Researcher: The target is a YdcH family protein from an unclassified Methylobacterium, possibly just one domain of it. The site spans helical stretches and the loop between them.

The target sequence is: MSHVPHELANEFPDQGGRIQALRQADGRFAALVERYHTINRAVHRMEARIEPVSDETERAARLERLRLKDEIARWLDAAPRGRQGAELAGH

The starting minibinder, 89 residues long, is: MTAREEALEQARERLARMPEDTPERRFAARALERAASPDGSEFDVEDAVFFVLLAALVEAGVDPSELDFDEIEDEAVRDIEEVKRRLSQ

Predicted complex (target, then binder):
Amino acid sequence: MSHVPHELANEFPDQGGRIQALRQADGRFAALVERYHTINRAVHRMEARIEPVSDETERAARLERLRLKDEIARWLDAAPRGRQGAELAGH
Amino acid sequence: MTAREEALEQARERLARMPEDTPERRFAARALERAASPDGSEFDVEDAVFFVLLAALVEAGVDPSELDFDEIEDEAVRDIEEVKRRLSQ
């Protein structure tokens, strides 16, 4: 199993079902998740440091990853959090 | 020629036209080598095109803090899809 830091499952524990449901329900969210995966791969490659980009470019990429994570969090927070739904997703 | 090989060749030609030896240019060259290897994946190809486009912006003088990663990703996907469309005809 490859080890990729900052995977969405690690950043949003116990929310995989909600993320998958929102991806299938709304193409804008699906695109957001795909952008997160792309920038996360890019940051991981930059951090490998065999031939590094500039520090400024690496910093900019890390900030973009954070921006996308925050946006994903806002989508998840905007979804209804009814006790029945949340407890079922948690089980 | 496969879509993978054609997309990589287009990215290499863009890289070759860059006159400065920036860290981003060298990084993009490494990403192209990875994507061209027998173990390279389709994600490696997308990443290589992405980094070549990023390097082109740095070469053009765009401050790294001003890079628009969403647009770079969109253009990389468009470039690859255009190659696939041409080869499917």

How do they meet?

Modeller: All structures and binding changes here are computed predictions, not observations. Binder helix 2 lies against the target's loop, Glu51 to Ser54. Helix 3 faces target Arg41, Arg45 and their neighbours, and helix 4 reaches target Arg35 and Ile39. Swaps are always in the binder, and each variant is built on and compared with the current lead, initially this design.

Researcher: My colleague expects weaker binding with histidine in place of Phe27 and serine in place of Leu57. Is that so?

Modeller: Yes, far weaker in the prediction. Phe27, in helix 2, rests against target Arg45, Met46, Pro52 and Val53, while Leu57, in helix 3, has no lasting contact. The variant cannot be placed reliably, and neither swap can be singled out.

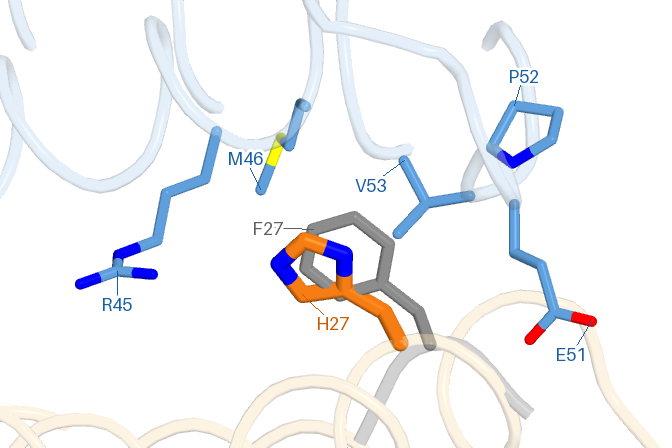
Histidine in place of Phe27, overlaid on the earlier pose near target Arg45, Met46 and Val53, with the old side chain gray, the new orange and target residues blue. These views use one predicted model apiece and draw its polar contacts as dashes; the text follows the consensus of the predictions, so the two can differ.

Researcher: Does leucine in place of both Phe27 and Glu73 favour or disfavour binding?

Modeller: It strongly disfavours predicted binding. Glu73, in helix 4, forms a salt bridge with target Arg35 and a hydrogen bond with Thr38. Leucine can form neither, but the ring at 27 disappears too, and no dependable pose separates the effects.

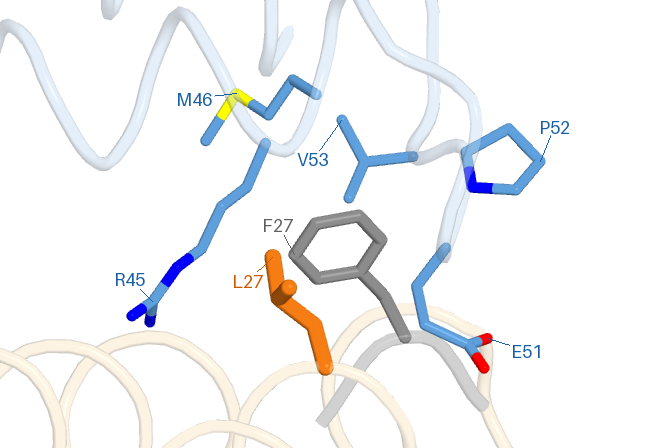
Leucine in place of Phe27, near target Arg45, Met46 and Val53.

Researcher: Is binding worse with isoleucine in place of Glu73 and alanine in place of Ser88?

Modeller: No, it is predicted to be far better, and this becomes the current lead. Ile73 gives up the polar bonds but still lies against target Arg35 and Thr38. Binder Phe50 gains contact with target Ala42, and Phe51 with Arg45. Position 88, also in helix 4, stays off the interface, so isoleucine is the likelier cause, though it is not isolated.

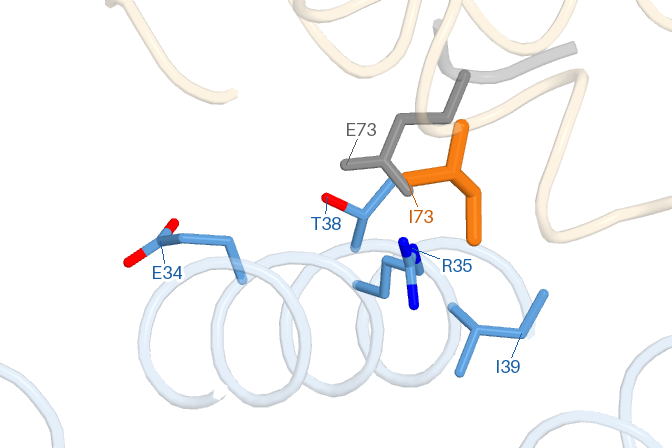
Isoleucine in place of Glu73, beside target Arg35 and Thr38.

Researcher: Is my colleague right that phenylalanine in place of Glu24, with glutamate in place of Phe51, weakens binding?

Modeller: Yes, greatly, as modelled, and the pose is uncertain. Glu24, in helix 2, hydrogen-bonds to target Ser54 and Thr57, which phenylalanine cannot do. Phe51, in helix 3, covers target Ala42, Arg45 and Met46, a largely nonpolar patch that may resist a carboxylate.

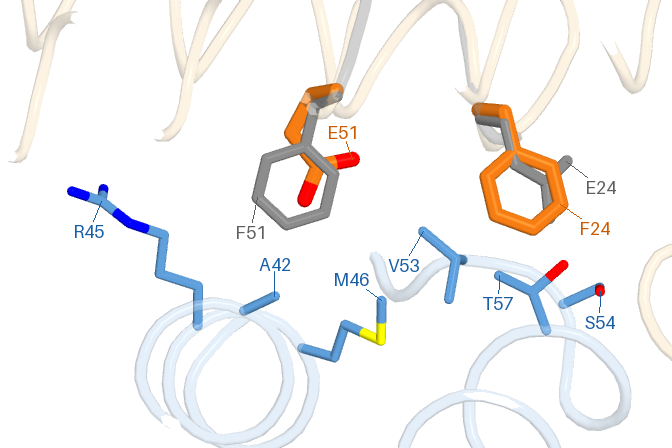
Phenylalanine in place of Glu24 and glutamate in place of Phe51, overlaid on the earlier pose near target Met46, Ser54 and Thr57.

Researcher: Comment on valine in place of Ile73.

Modeller: It disfavours computed binding. The shorter side chain keeps target Thr38 but loses Arg35, while binder Phe50 picks up target Ile39. Reduced packing may contribute, without necessarily being the whole explanation.

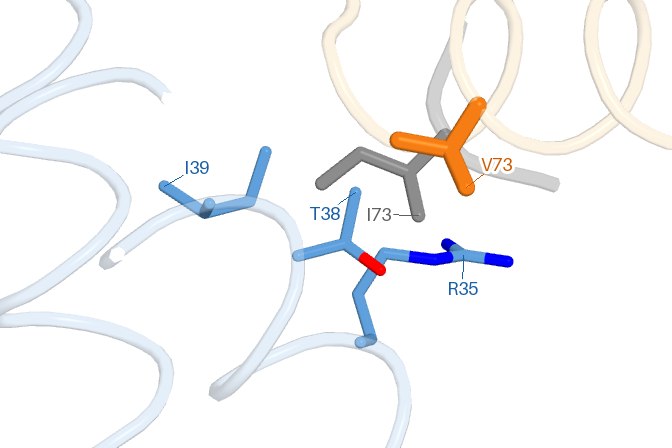
Valine in place of Ile73, near target Arg35, Thr38 and Ile39.

Researcher: Is leucine in place of Phe27 worse on its own?

Modeller: Yes, far worse by prediction. Leucine keeps target Met46 and Val53 and reaches Arg49, but loses Arg45 and Pro52. Binder Pro64 also leaves target Thr57, although Asp70 gains a backbone hydrogen bond to Arg35. Hydrophobicity alone seems insufficient here; a flat ring may fit better.

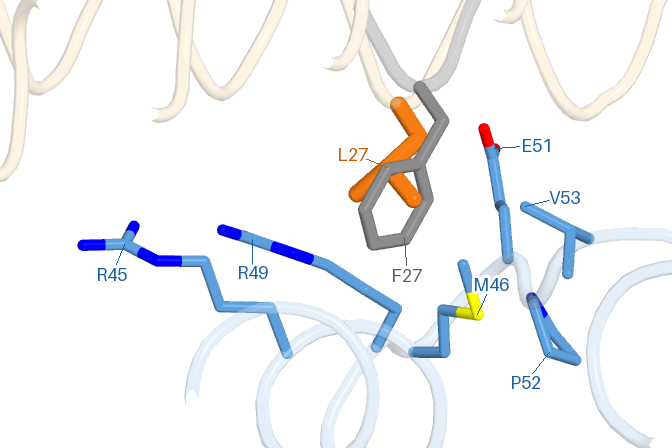
Leucine in place of Phe27, among target Met46, Arg49 and Val53.

Researcher: My colleague expects poorer binding with serine in place of Pro23 and tryptophan in place of Phe27. Do you agree?

Modeller: Yes, the model predicts much poorer binding and finds no convincing pose. Both original residues contact target Val53 from helix 2. Tryptophan may be too bulky, or losing proline may loosen the helix's start.

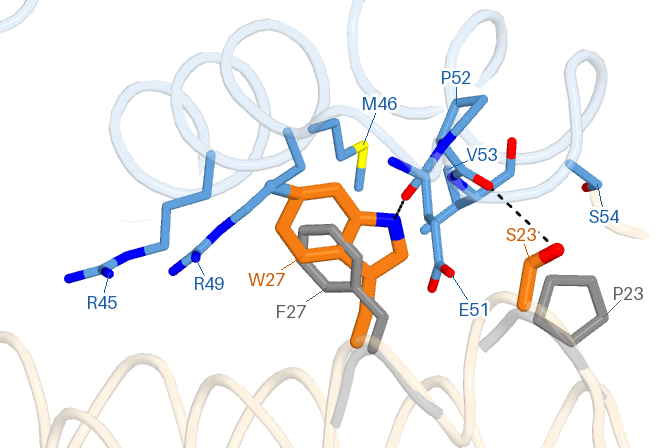
Tryptophan in place of Phe27 and serine in place of Pro23, near target Met46 and Val53.

Researcher: Does leucine in place of Glu24, with threonine in place of Arg30, favour binding?

Modeller: It heavily disfavours predicted binding, leaving the placement unresolved. Leucine cannot reproduce Glu24's hydrogen bonds, whereas Arg30, also in helix 2, only grazes target Glu51. That points tentatively to position 24.

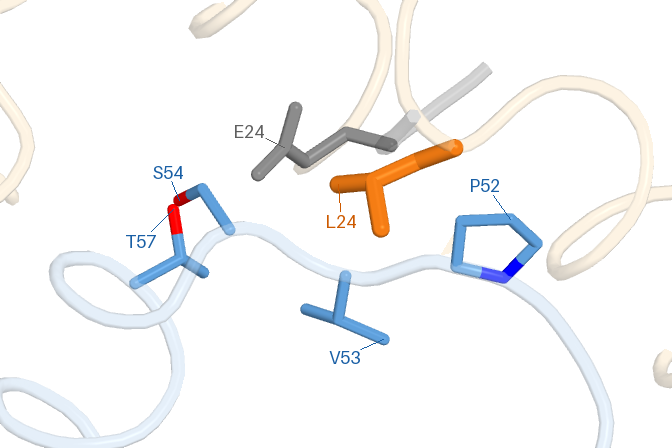
Leucine in place of Glu24, near target Val53, Ser54 and Thr57.

Researcher: Is the variant with glutamine in place of Asp47 and proline in place of Leu67 worse?

Modeller: Yes, it is computed to be far worse, with no trustworthy pose. Asp47, in helix 3, forms salt bridges with target Arg41 and Arg45, which neutral glutamine cannot. Leu67 has no stable contact, but proline could distort its loop.

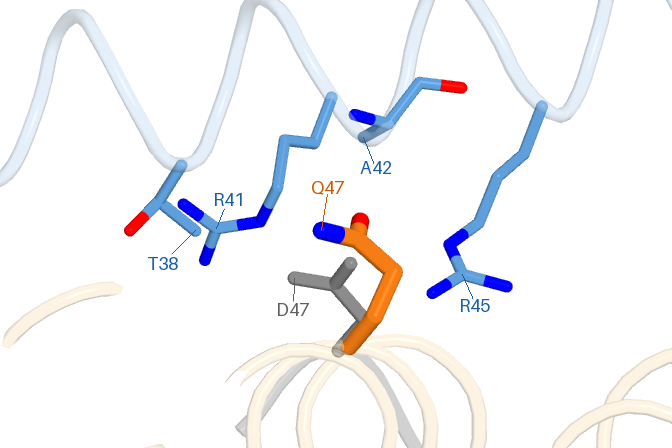
Glutamine in place of Asp47, overlaid on the earlier pose near target Arg41 and Arg45.

Researcher: Does methionine in place of Glu24, with asparagine in place of Phe51, weaken binding, as my colleague thinks?

Modeller: Yes, a large loss is predicted, and the binder's position is unclear. Methionine is a poor hydrogen-bond partner for target Ser54 and Thr57, and small, polar asparagine probably covers Ala42 and Met46 poorly. Either could be responsible.

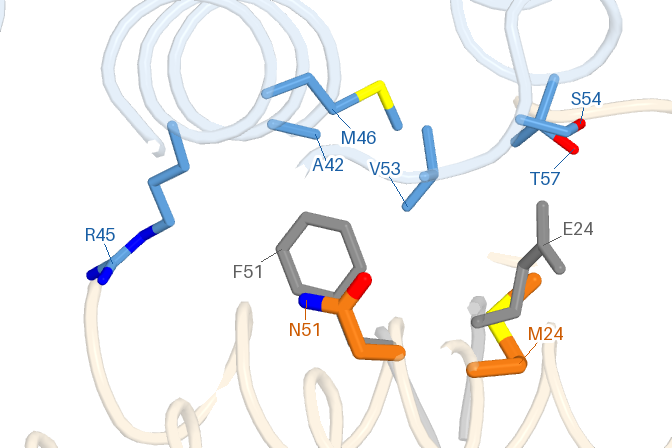
Methionine in place of Glu24 and asparagine in place of Phe51, overlaid on the earlier pose near target Met46, Ser54 and Thr57.

Researcher: Comment on tyrosine in place of Phe27.

Modeller: It strongly disfavours modelled binding. Tyrosine gains hydrogen bonds to the backbone of target Arg45 and Met46 but loses Pro52. Binder Phe51 also leaves target Arg45, and Pro64 leaves Thr57. Accommodating the hydroxyl may shift the binder, costing more than the new bonds return.

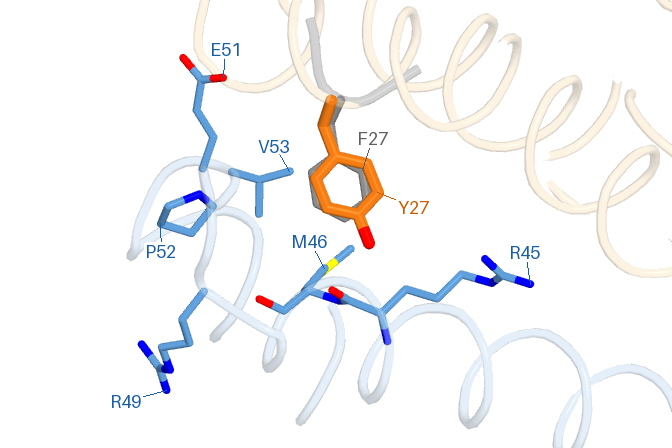
Tyrosine in place of Phe27, beside target Arg45, Met46 and Val53.

Researcher: Is threonine in place of Ile73 worse?

Modeller: No, the predictions are comparable, and isoleucine stays. Threonine keeps target Thr38, which binder Phe50 now also touches, and loses Arg35. Valine loses that contact too yet fares worse, so Arg35 packing alone cannot explain the results. Threonine's hydroxyl may suit these partly polar surroundings.

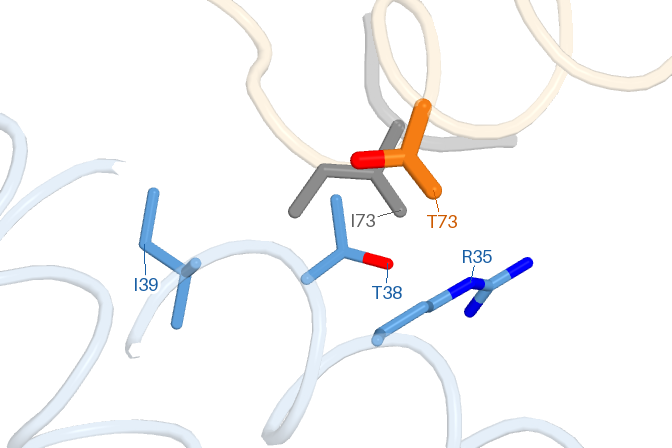
Threonine in place of Ile73, near target Arg35 and Thr38.

Researcher: My colleague thinks histidine in place of Glu24 binds more poorly. Is that true?

Modeller: Yes, far more poorly in the model, with no settled pose. This single swap shows that position 24 matters. Histidine can hydrogen-bond, but probably lacks the charge and geometry to engage target Ser54, including its backbone, together with Thr57.

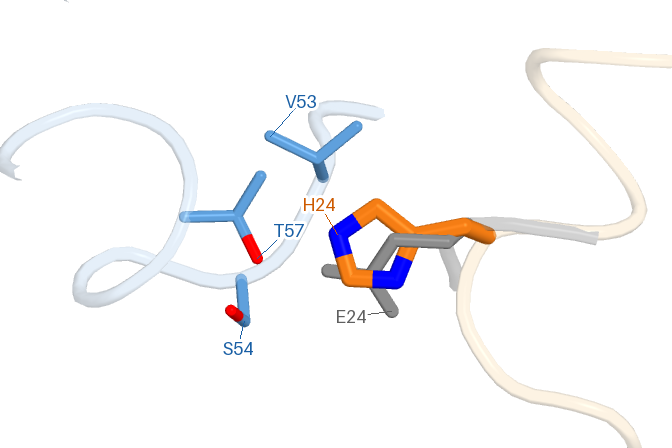
Histidine in place of Glu24, overlaid on the earlier pose near target Ser54 and Thr57.

Researcher: Do asparagine in place of Phe43 and arginine in place of Phe50 favour binding?

Modeller: They sharply disfavour predicted binding, and no reliable complex emerges. In helix 3, Phe43 leans on target Arg41 and Phe50 on Ala42. Both rings vanish and a positive charge arrives near an arginine-rich surface; any of this could hurt.

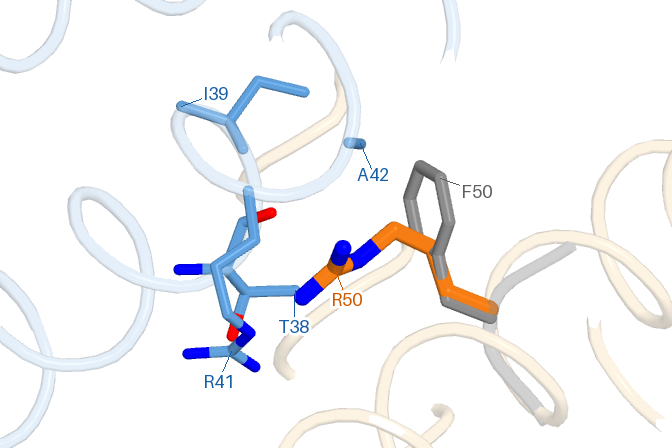
Arginine in place of Phe50, overlaid on the earlier pose near target Arg41 and Ala42.

Researcher: Is isoleucine in place of Phe27 worse?

Modeller: Yes, worse by computation. It only brushes target Arg45, Glu51 and Val53. Binder Arg26 gains contact with target Glu51, but Glu24 loses a hydrogen bond to Ser54 and packing against Thr57, and Asp47 loses packing against Arg45. A poor fit here seems to unsettle other contacts.

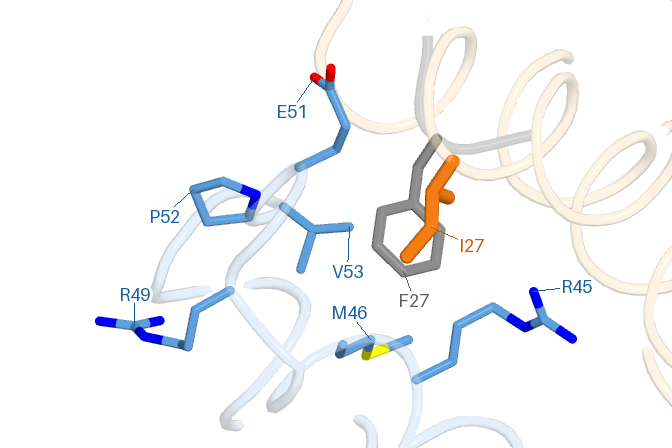
Isoleucine in place of Phe27, near target Arg45, Glu51 and Val53.

Researcher: Is my colleague right that serine in place of Leu57, alone, weakens binding?

Modeller: No, predicted binding is stronger, making this the current lead. Neither side chain holds a contact with the target. The only new feature puts binder Asp63 near the like-charged target Glu56, so the contacts do not explain the gain.

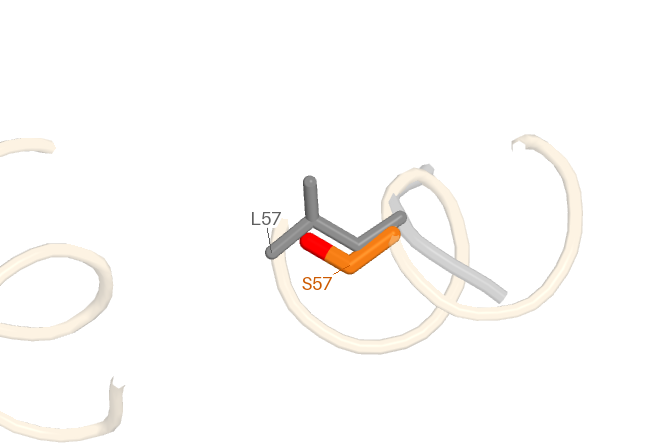
Serine in place of Leu57, with no target residue close enough to draw.

Researcher: Comment on lysine in place of Arg4, histidine in place of Phe27 and tryptophan in place of Leu53.

Modeller: Together they favour predicted binding and become the current lead. His27 keeps target Arg45 and Val53, loses Met46 and Pro52, and hydrogen-bonds to Glu51's backbone. Binder Phe50 and Ile73 gain target Ile39. Binder Asp63 moves away from target Glu56, though Arg30 loses a salt bridge with Glu51. Positions 4, in helix 1, and 53, in helix 3, stay off the interface.

No swap earns sole credit. His27 with Ser57 fares very badly in the starting design, so the surrounding sequence evidently matters.

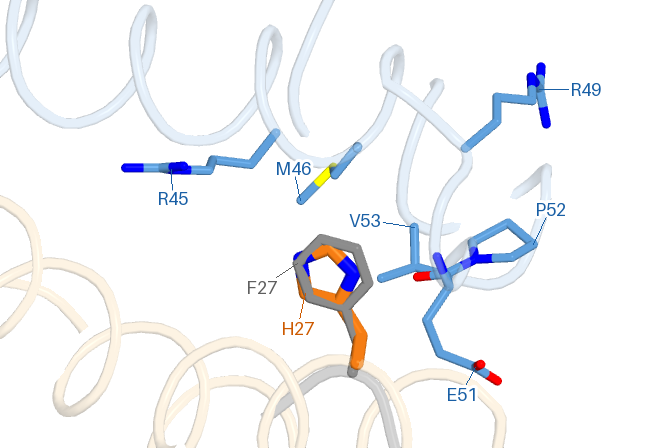
Histidine in place of Phe27, beside target Arg45, Glu51 and Val53.

Researcher: Is binding worse with arginine in place of Glu9, alanine in place of Gly40 and leucine in place of Lys84?

Modeller: No, it is predicted to be comparable, and the current lead stays. These positions, in helix 1, a loop and helix 4, have no persistent target contact before or after, which fits the outcome.

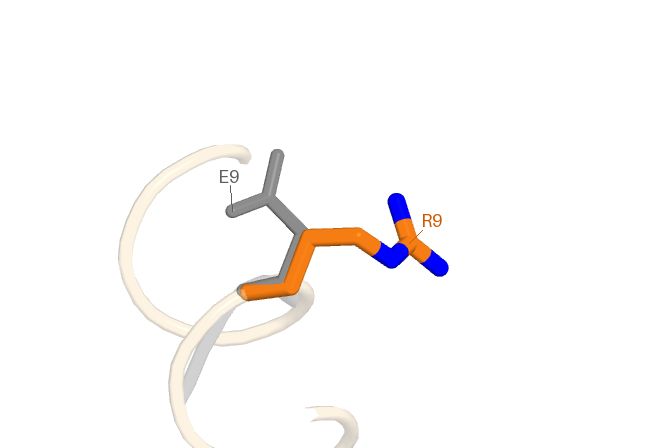
Arginine in place of Glu9, with no target residue close enough to draw.

Researcher: My colleague expects weaker binding with glutamine in place of both Glu24 and Arg30, plus lysine in place of Phe43. Is that so?

Modeller: Yes, the prediction is weaker. Gln24 loses its hold on target Val53, Ser54 and Thr57, and Gln30 leaves Glu51. Lys43 stays against target Arg41 and gains a salt bridge with Glu34, but binder Glu46 loses its bridge to Arg41, and Arg26 its packing on target Glu51. The losses apparently outweigh the gain, with no single swap isolated.

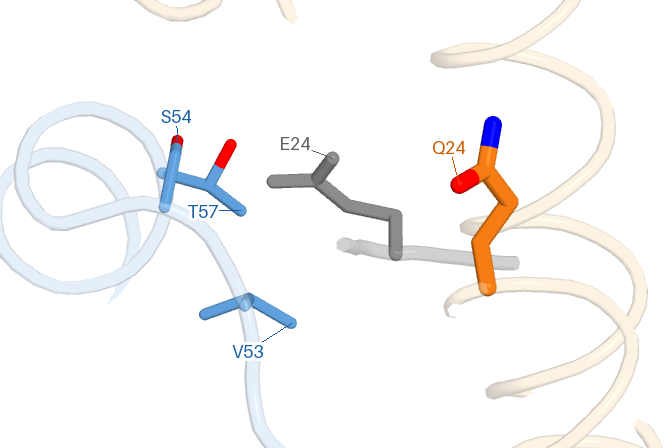
Glutamine in place of Glu24, near target Val53, Ser54 and Thr57.

Researcher: Which design is best overall?

Modeller: The one carrying Lys4, His27, Trp53, Ser57, Ile73 and Ala88. It is predicted to bind far better than the start, with a confidently modelled interface.

Its sequence is: MTAKEEALEQARERLARMPEDTPERRHAARALERAASPDGSEFDVEDAVFFVWLAASVEAGVDPSELDFDEIIDEAVRDIEEVKRRLAQ

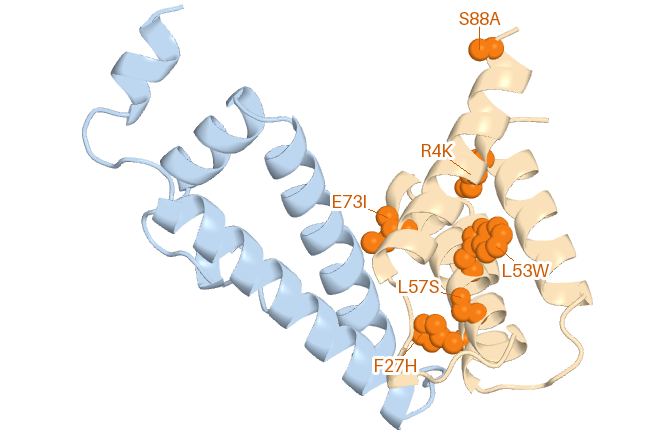
The final complex, with the target pale blue, the binder pale orange and side chains differing from the start as orange spheres.

Researcher: What does this target want from a binder?

Modeller: The predictions favour glutamate at binder position 24, hydrogen-bonded to target Ser54 and Thr57; every variant replacing it fares worse. At 27 they favour a compact ring against target Arg45 and Val53: phenylalanine, or histidine in the right sequence context. Leucine, isoleucine and tyrosine are best avoided there, and tryptophan is doubtful. At 73, beside target Thr38, isoleucine or threonine does better than valine, and the original salt bridge is dispensable. Serine is preferred to leucine at 57, for reasons the contacts leave open.

The modelled interface also rests on binder Phe43, Phe50, Phe51 and Phe69, which cover target Ile39, Arg41, Ala42, Met46 and Ala60. Acidic binder residues meet the target's arginines: Asp44 with Arg45, Glu46 and Asp47 with Arg41, and Asp70 and Asp74 with Arg35. These positions are either unchanged throughout or swapped only in combination, so their individual worth is less certain. On balance, the predictions favour keeping those rings and negative charges, and avoiding polar replacements for the phenylalanines of helix 3.